# A nanobody against the Btk PH domain

The target is the PH domain of tyrosine-protein kinase Btk from Drosophila melanogaster.

Target sequence: DVVKSGSMVKRAQNKKRFTPVNYKHRWFELTKRTFSYFDVENVERRRERGRIHLKGVRLVEEATVSGEGGDPFAPDGYPFQVGYCEISASANSHQLENGNGGGSGVGIEGQQSGRAVPQYTLYVIANSEKERSEWIRAIRQVCE

Starting nanobody, numbered sequentially rather than by an antibody scheme: EVQLVESGGGLVQAGGSLRLSCVASGIITNKNLLAWYRQPPGNERDWVATIIGRLTFYADSVKGRFTVSRDNAKNTLYLQMNSLEPEDTATYYCWDNIRKIWGQGTLVTVSS

Predicted starting complex, target first:
Amino acid sequence: DVVKSGSMVKRAQNKKRFTPVNYKHRWFELTKRTFSYFDVENVERRRERGRIHLKGVRLVEEATVSGEGGDPFAPDGYPFQVGYCEISASANSHQLENGNGGGSGVGIEGQQSGRAVPQYTLYVIANSEKERSEWIRAIRQVCE
Amino acid sequence: EVQLVESGGGLVQAGGSLRLSCVASGIITNKNLLAWYRQPPGNERDWVATIIGRLTFYADSVKGRFTVSRDNAKNTLYLQMNSLEPEDTATYYCWDNIRKIWGQGTLVTVSS
């Protein structure tokens, strides 16, 4: 069931406007239906911390850094981003770490035909350029 | 092939300290996500600490007692372990997430 997995650092999804952006070391798993991240505490019994349903994914791309204006707390690495929308409109969907789309590093696609604008962004830092490319390709493949 | 070699394990009394080293035979940089794990006798391998760039992360059970660090010039990852408890007894492994390799491990035994 797991198509791809591995450790990466992600930016926190919450809206803590009064605190520095936080980064977290997570274990990521990609299936044909979900892209999920877990605690790294126990290698065999990881607790899920977040889940993106792939039907809601709108874009998967390298993240760009404009000049030297990145987050000084971000680790060195190879960032990419997953823009997505919630699949469920229930009240329980508010467990999302960010409250609105337009997280850091996310470009707004505008009102182009064919795809909805993402509501949320998962910002992930891979450890090599090859690993970043492999993750982007894998996620795009399962979304097709 | 790059290899990782841990050292510095041994027998220590509770309350004591040890510093573990993990030497890579290849270059490490701030972009390497490097981690320590440990495997208590007869148990699963558990995450202990991670370092990438200037960020460090710790399991709750070791926070405040253990410090991970690295010296890129020496291709070495360190784990300073203070206030050791018998529950810290384990084989400690280092992990290089770019290369997806483990070291062979170093045994730490904490006696009561």

All structures and outcomes described here are model predictions, and none has been checked by experiment.

## CDR1 and CDR3 at the target's H25 and N127

Trial 1 applies L33F/I98L to the starting design, which is the first baseline, and underperforms in silico. In the baseline, L33 of CDR1 rests against the target's strand residue H25, and I98 of CDR3 against its loop residue N127. The variant cannot be placed reliably on the target. An aromatic ring at 33 or a differently branched chain at 98 could disturb the fit, but their effects cannot be separated.

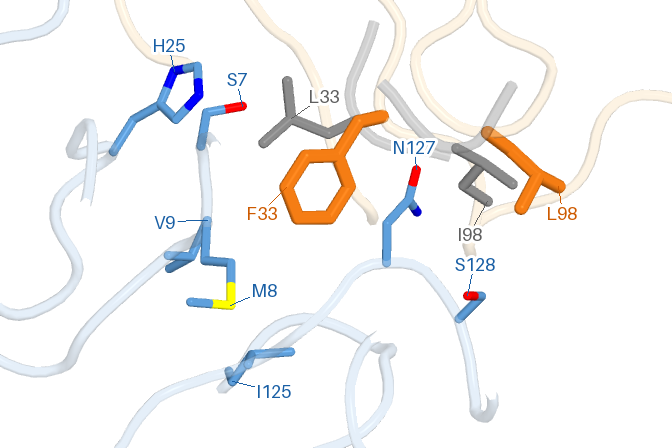
L33F/I98L near target H25 and N127, with old side chains in gray, new ones in orange and target residues in blue. Throughout, dashed lines are the polar contacts of just the one model drawn; the text follows the consensus of the predictions, so the two can differ.

Trial 2 makes L33M alone, and the predicted effect is negative. Methionine is hydrophobic like leucine, but longer and more flexible. With it replacing the leucine that meets target H25, the model again finds no dependable arrangement, so contacts cannot explain the result.

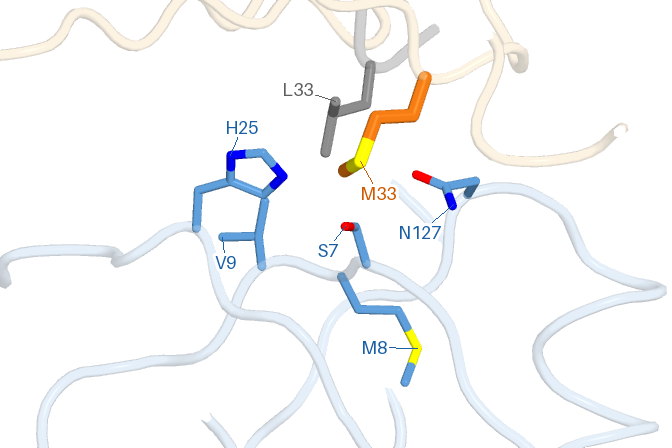
L33M, shown with target residues including V9, H25 and N127.

Trial 3, L33M/I98A, is strongly favored by the calculation. M33 reaches target M8 and N127 as well as H25, while the smaller A98 still touches N127. The binder's W47 adds contact with target H25, and its F57 with V9, although hydrogen bonds are lost or rearranged, including the one from binder K31 to target Y78.

The only difference from trial 2 is I98A, so alanine accounts for the recovery in this background. Removing bulk beside target N127 may let the surfaces settle together. Both substitutions enter the baseline.

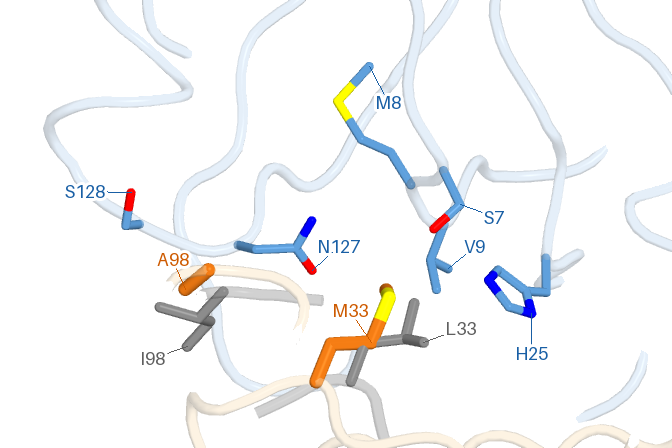
L33M/I98A beside target M8, H25 and N127.

## CDR2 and CDR3 along the target's strands and loops

Trial 4 introduces T50I in CDR2 and underperforms by a wide margin in silico. T50 lies against target H25, to which it is hydrogen-bonded in the starting design, whereas the isoleucine variant has no reliable placement. Both residues are beta-branched, but isoleucine is larger and has no hydroxyl. Either difference could matter next to a polar histidine ring.

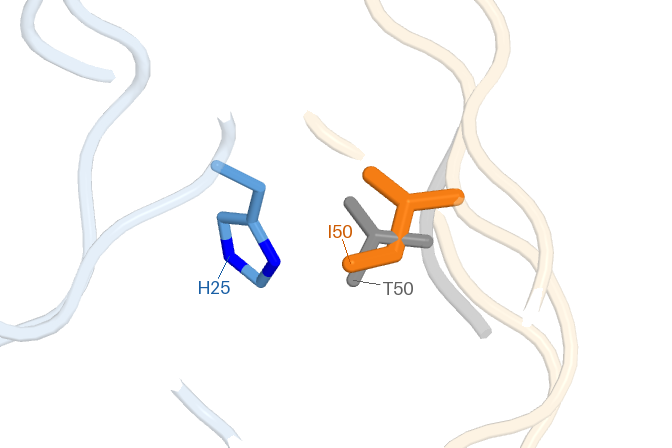
T50I next to target H25.

For trial 5, A98Y, the predicted effect is strongly negative. A methyl group touching target N127 becomes a large phenolic side chain, and the model cannot dock the binder with confidence. Together with trial 3, this suggests that position 98 has little spare room.

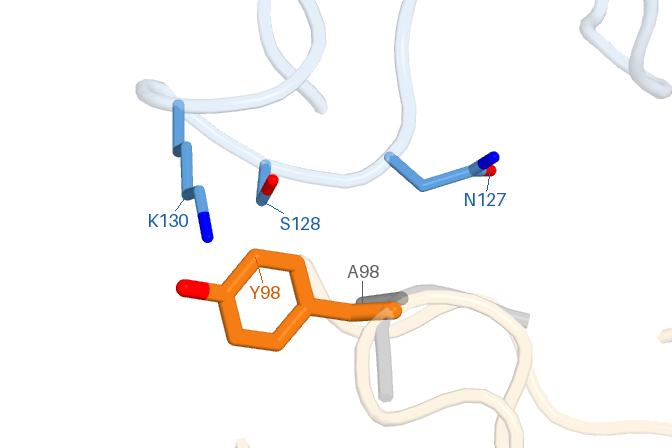
A98Y with target N127, S128 and K130.

Trial 6 pairs L55N/F57W in CDR2, which the calculation heavily disfavors. In the baseline, L55 meets target Y23 and P75, while F57 lies across V9, Y23, K24 and H25. No trustworthy complex emerges for the variant. Asparagine puts a polar amide against two rings that suit hydrophobic packing, and tryptophan may be too broad for the phenylalanine's site. Either or both could be responsible.

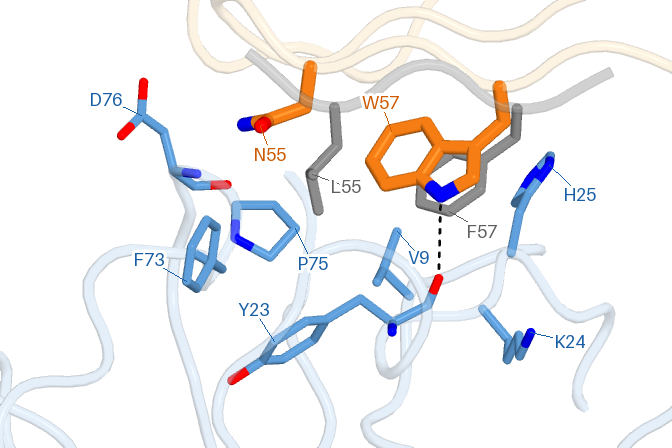
L55N/F57W by target V9, Y23, K24, H25 and P75.

Trial 7 makes I52F, also in CDR2, and outperforms the baseline in silico. I52 touches only target P75, whereas F52 spans V9, P75, G77 and I125. The ring appears to fill a largely nonpolar space between the target's loop and strands, which plausibly outweighs the loss of a hydrogen bond from binder N97 to target N127. I52F joins L33M/I98A in the baseline.

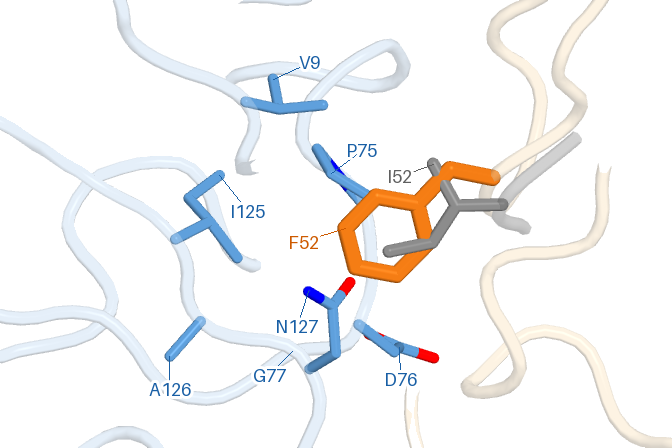
I52F among target V9, P75, G77 and I125.

In trial 8, F52W/L55A is disfavored by the calculation. W52 keeps all the phenylalanine's partners, adds target A126 and N127, and hydrogen-bonds to the backbone of target D76. The binder's K31 also gains a salt bridge to D76. However, where L55 touches target P20, Y23, F73 and P75, alanine reaches only P75, and binder N97 loses a hydrogen bond to target S7. The lost leucine packing may outweigh the gains, but tryptophan is not tested alone and could share the cost.

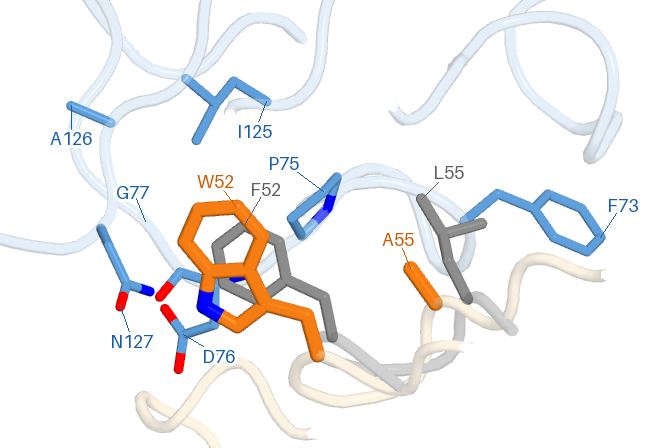
F52W/L55A with target F73, P75, D76, I125 and N127.

Trial 9 combines F57R/N97Q, with a large negative predicted effect. The baseline's F57 covers target V9 and Y23 through H25, and N97 in CDR3 hydrogen-bonds to target S7 while touching N127. In the variant, the binder sits differently and neither new residue holds a consistent contact with the target. Arginine replaces a flat hydrophobic surface with a flexible, charged chain, while glutamine moves the amide one carbon farther out. Either could unsettle the original arrangement.

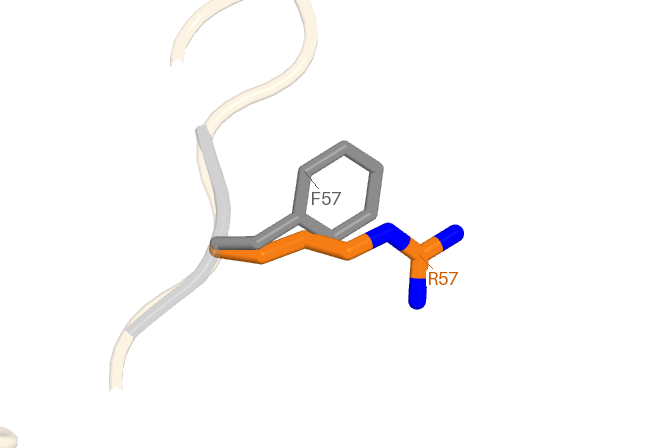
F57R, with the old binder laid onto the new pose and no target residue close enough to draw.

Trial 10 places G53L/A59I in CDR2 and substantially underperforms in silico. G53 only grazes target P75, and A59 only grazes E41. L53 now lies against target P75, D76 and G77, and I59 against E41. Meanwhile, binder F52 loses P75 and picks up N127, and binder D46 loses its hydrogen bond to the backbone of target N42. The added bulk seems to displace existing interactions while bringing hydrocarbon up against acidic residues. Filling a gap can cost more than it gains, though neither substitution is isolated here.

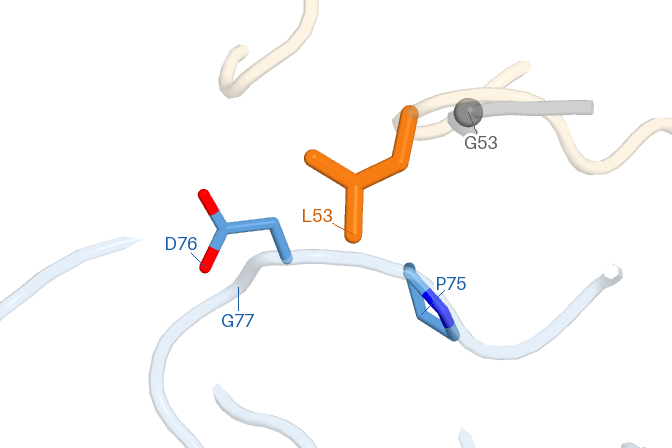
G53L against target P75, D76 and G77.

The calculation strongly disfavors trial 11, F52E/L55M. In the baseline, F52 and L55 share target P75 and cover the mostly nonpolar surface around it. The variant adopts another orientation, in which neither E52 nor M55 stays in touch with the target. Glutamate is a likely cause, since burying a carboxylate near target V9 and I125, close to the acidic D76, should be costly. Methionine's part remains unknown.

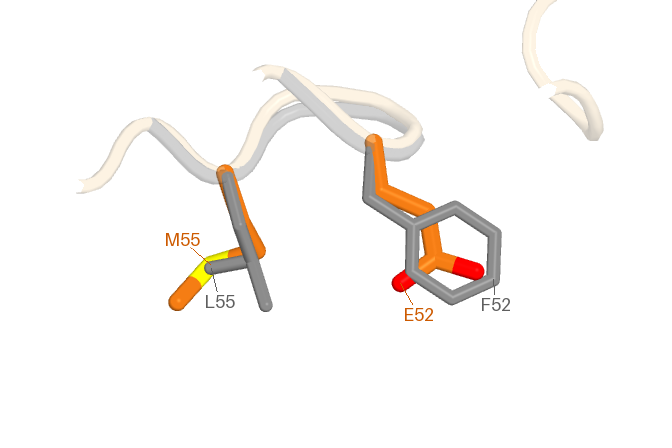
F52E/L55M, with the old binder superimposed on the new pose and no target residue near enough to show.

## Positions 33, 97 and 98 around the target's N127

Trial 12, M33L, restores the starting residue, and the predicted effect is positive. M33 touches target V9, H25 and N127, whereas L33 touches only H25. Binder K31 gains contact with target G77, and binder N97 trades one hydrogen bond to target S7 for one to N127. The more compact leucine may let its neighbors sit better despite making fewer contacts itself.

Leucine is thus favored over methionine both here and in trial 2, which strengthens the case that I98A drives the gain in trial 3. The new baseline keeps L33, along with F52 and A98.

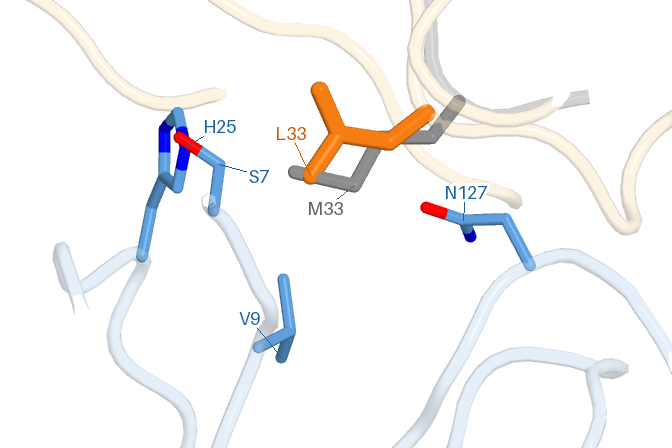
M33L near target S7, V9, H25 and N127.

Trial 13 tests A98L, which underperforms sharply in silico. Leucine touches target N127 just as alanine does, but the surrounding interface shifts. Binder K31 loses its contact with target G77 and its backbone hydrogen bond to N127. In the framework, binder Y37, E44 and R45 gain interactions with target N42 or V43, while D46 loses its bond to the N42 backbone. This pattern suggests that extra bulk at 98 tilts the nanobody, consistent with alanine's advantage over isoleucine and tyrosine.

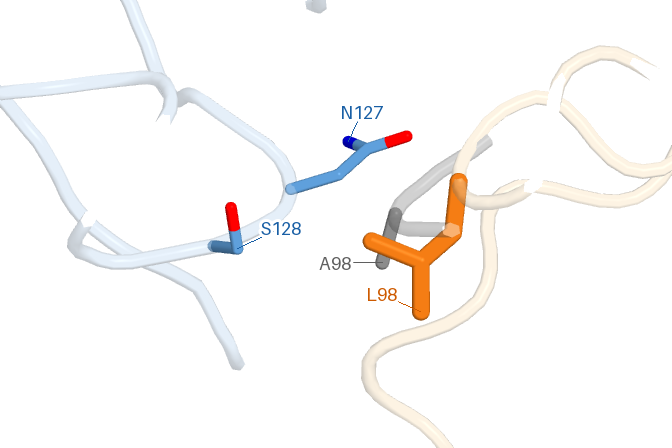
A98L beside target N127 and S128.

Trial 14, L33V, is strongly disfavored by the calculation. The model gives no convincing complex once valine replaces the leucine against target H25. Valine is shorter and branches nearer the backbone, so it may fail to reach the histidine or may distort CDR1. Given the methionine results, shape appears to matter here as well as hydrophobicity.

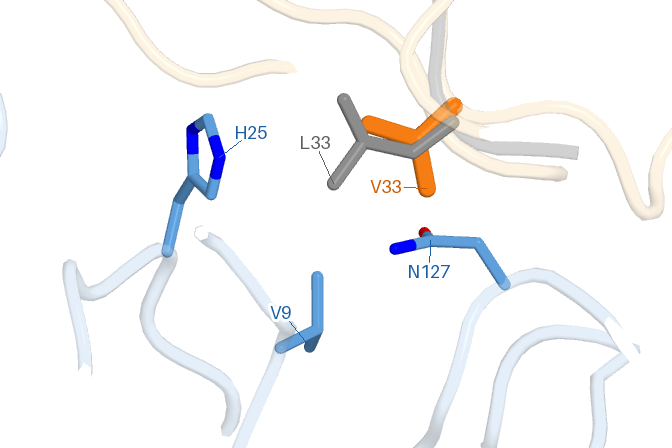
L33V with target V9, H25 and N127.

With N97D in trial 15, the predicted effect is negative. N97 hydrogen-bonds to both target N127 and the backbone of target S7, whereas D97 keeps only the N127 bond. Binder L33 also shifts from target H25 to N127, and binder K31 loses its interactions with G77 and N127. Aspartate has nearly the same shape as asparagine but lacks the amide hydrogen donor and adds a negative charge, either of which could disrupt this polar network.

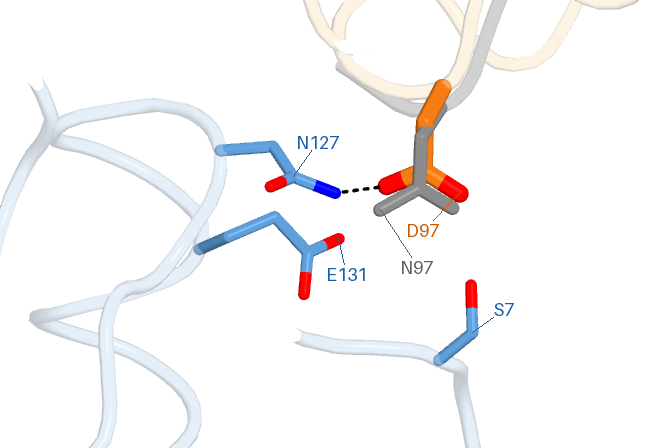
N97D with target S7, N127 and E131.

## The interface as a whole

The best design is the baseline from trial 12. It differs from the start only by I52F/I98A, greatly outperforms it in silico, and has a confidently predicted interface.

Final nanobody sequence: EVQLVESGGGLVQAGGSLRLSCVASGIITNKNLLAWYRQPPGNERDWVATIFGRLTFYADSVKGRFTVSRDNAKNTLYLQMNSLEPEDTATYYCWDNARKIWGQGTLVTVSS

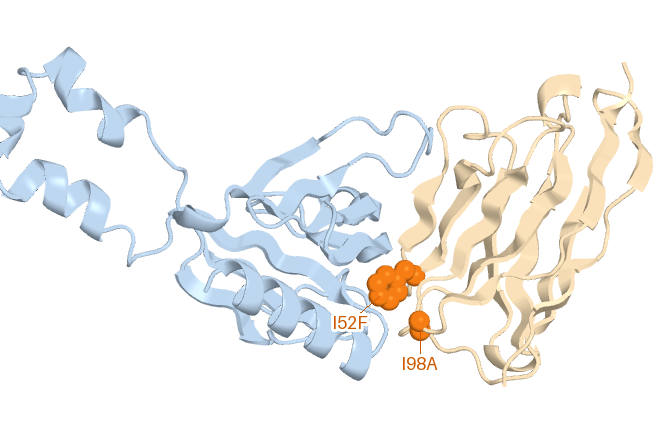
The final complex, with the target in pale blue, the binder in pale orange and the I52F/I98A side chains as orange spheres.

The predictions favor a hydrophobic CDR2 face, with F52 against target V9, P75 and I125, L55 against P20, Y23 and P75, and F57 across V9 and Y23 through H25. Only position 52 is varied alone among these, so the case for L55 and F57 rests on contacts and paired substitutions. Beside target H25, the calculation prefers leucine at binder position 33 and the small, polar threonine at 50. Beside target N127, it prefers a neutral asparagine at 97, which also bonds to the S7 backbone, and a small alanine at 98.

Further modelled support comes from positions that are never varied: binder K31 on the target's D76 to Y78 loop, W47 on H25, V40 and E41, and K100 in a salt bridge with E131.

The predictions argue against bulk at binder position 98, methionine or valine at 33, isoleucine at 50 and aspartate at 97. More tentatively, they disfavor charged or polar replacements on the hydrophobic CDR2 face, trimming L55, and enlarging G53 and A59 together.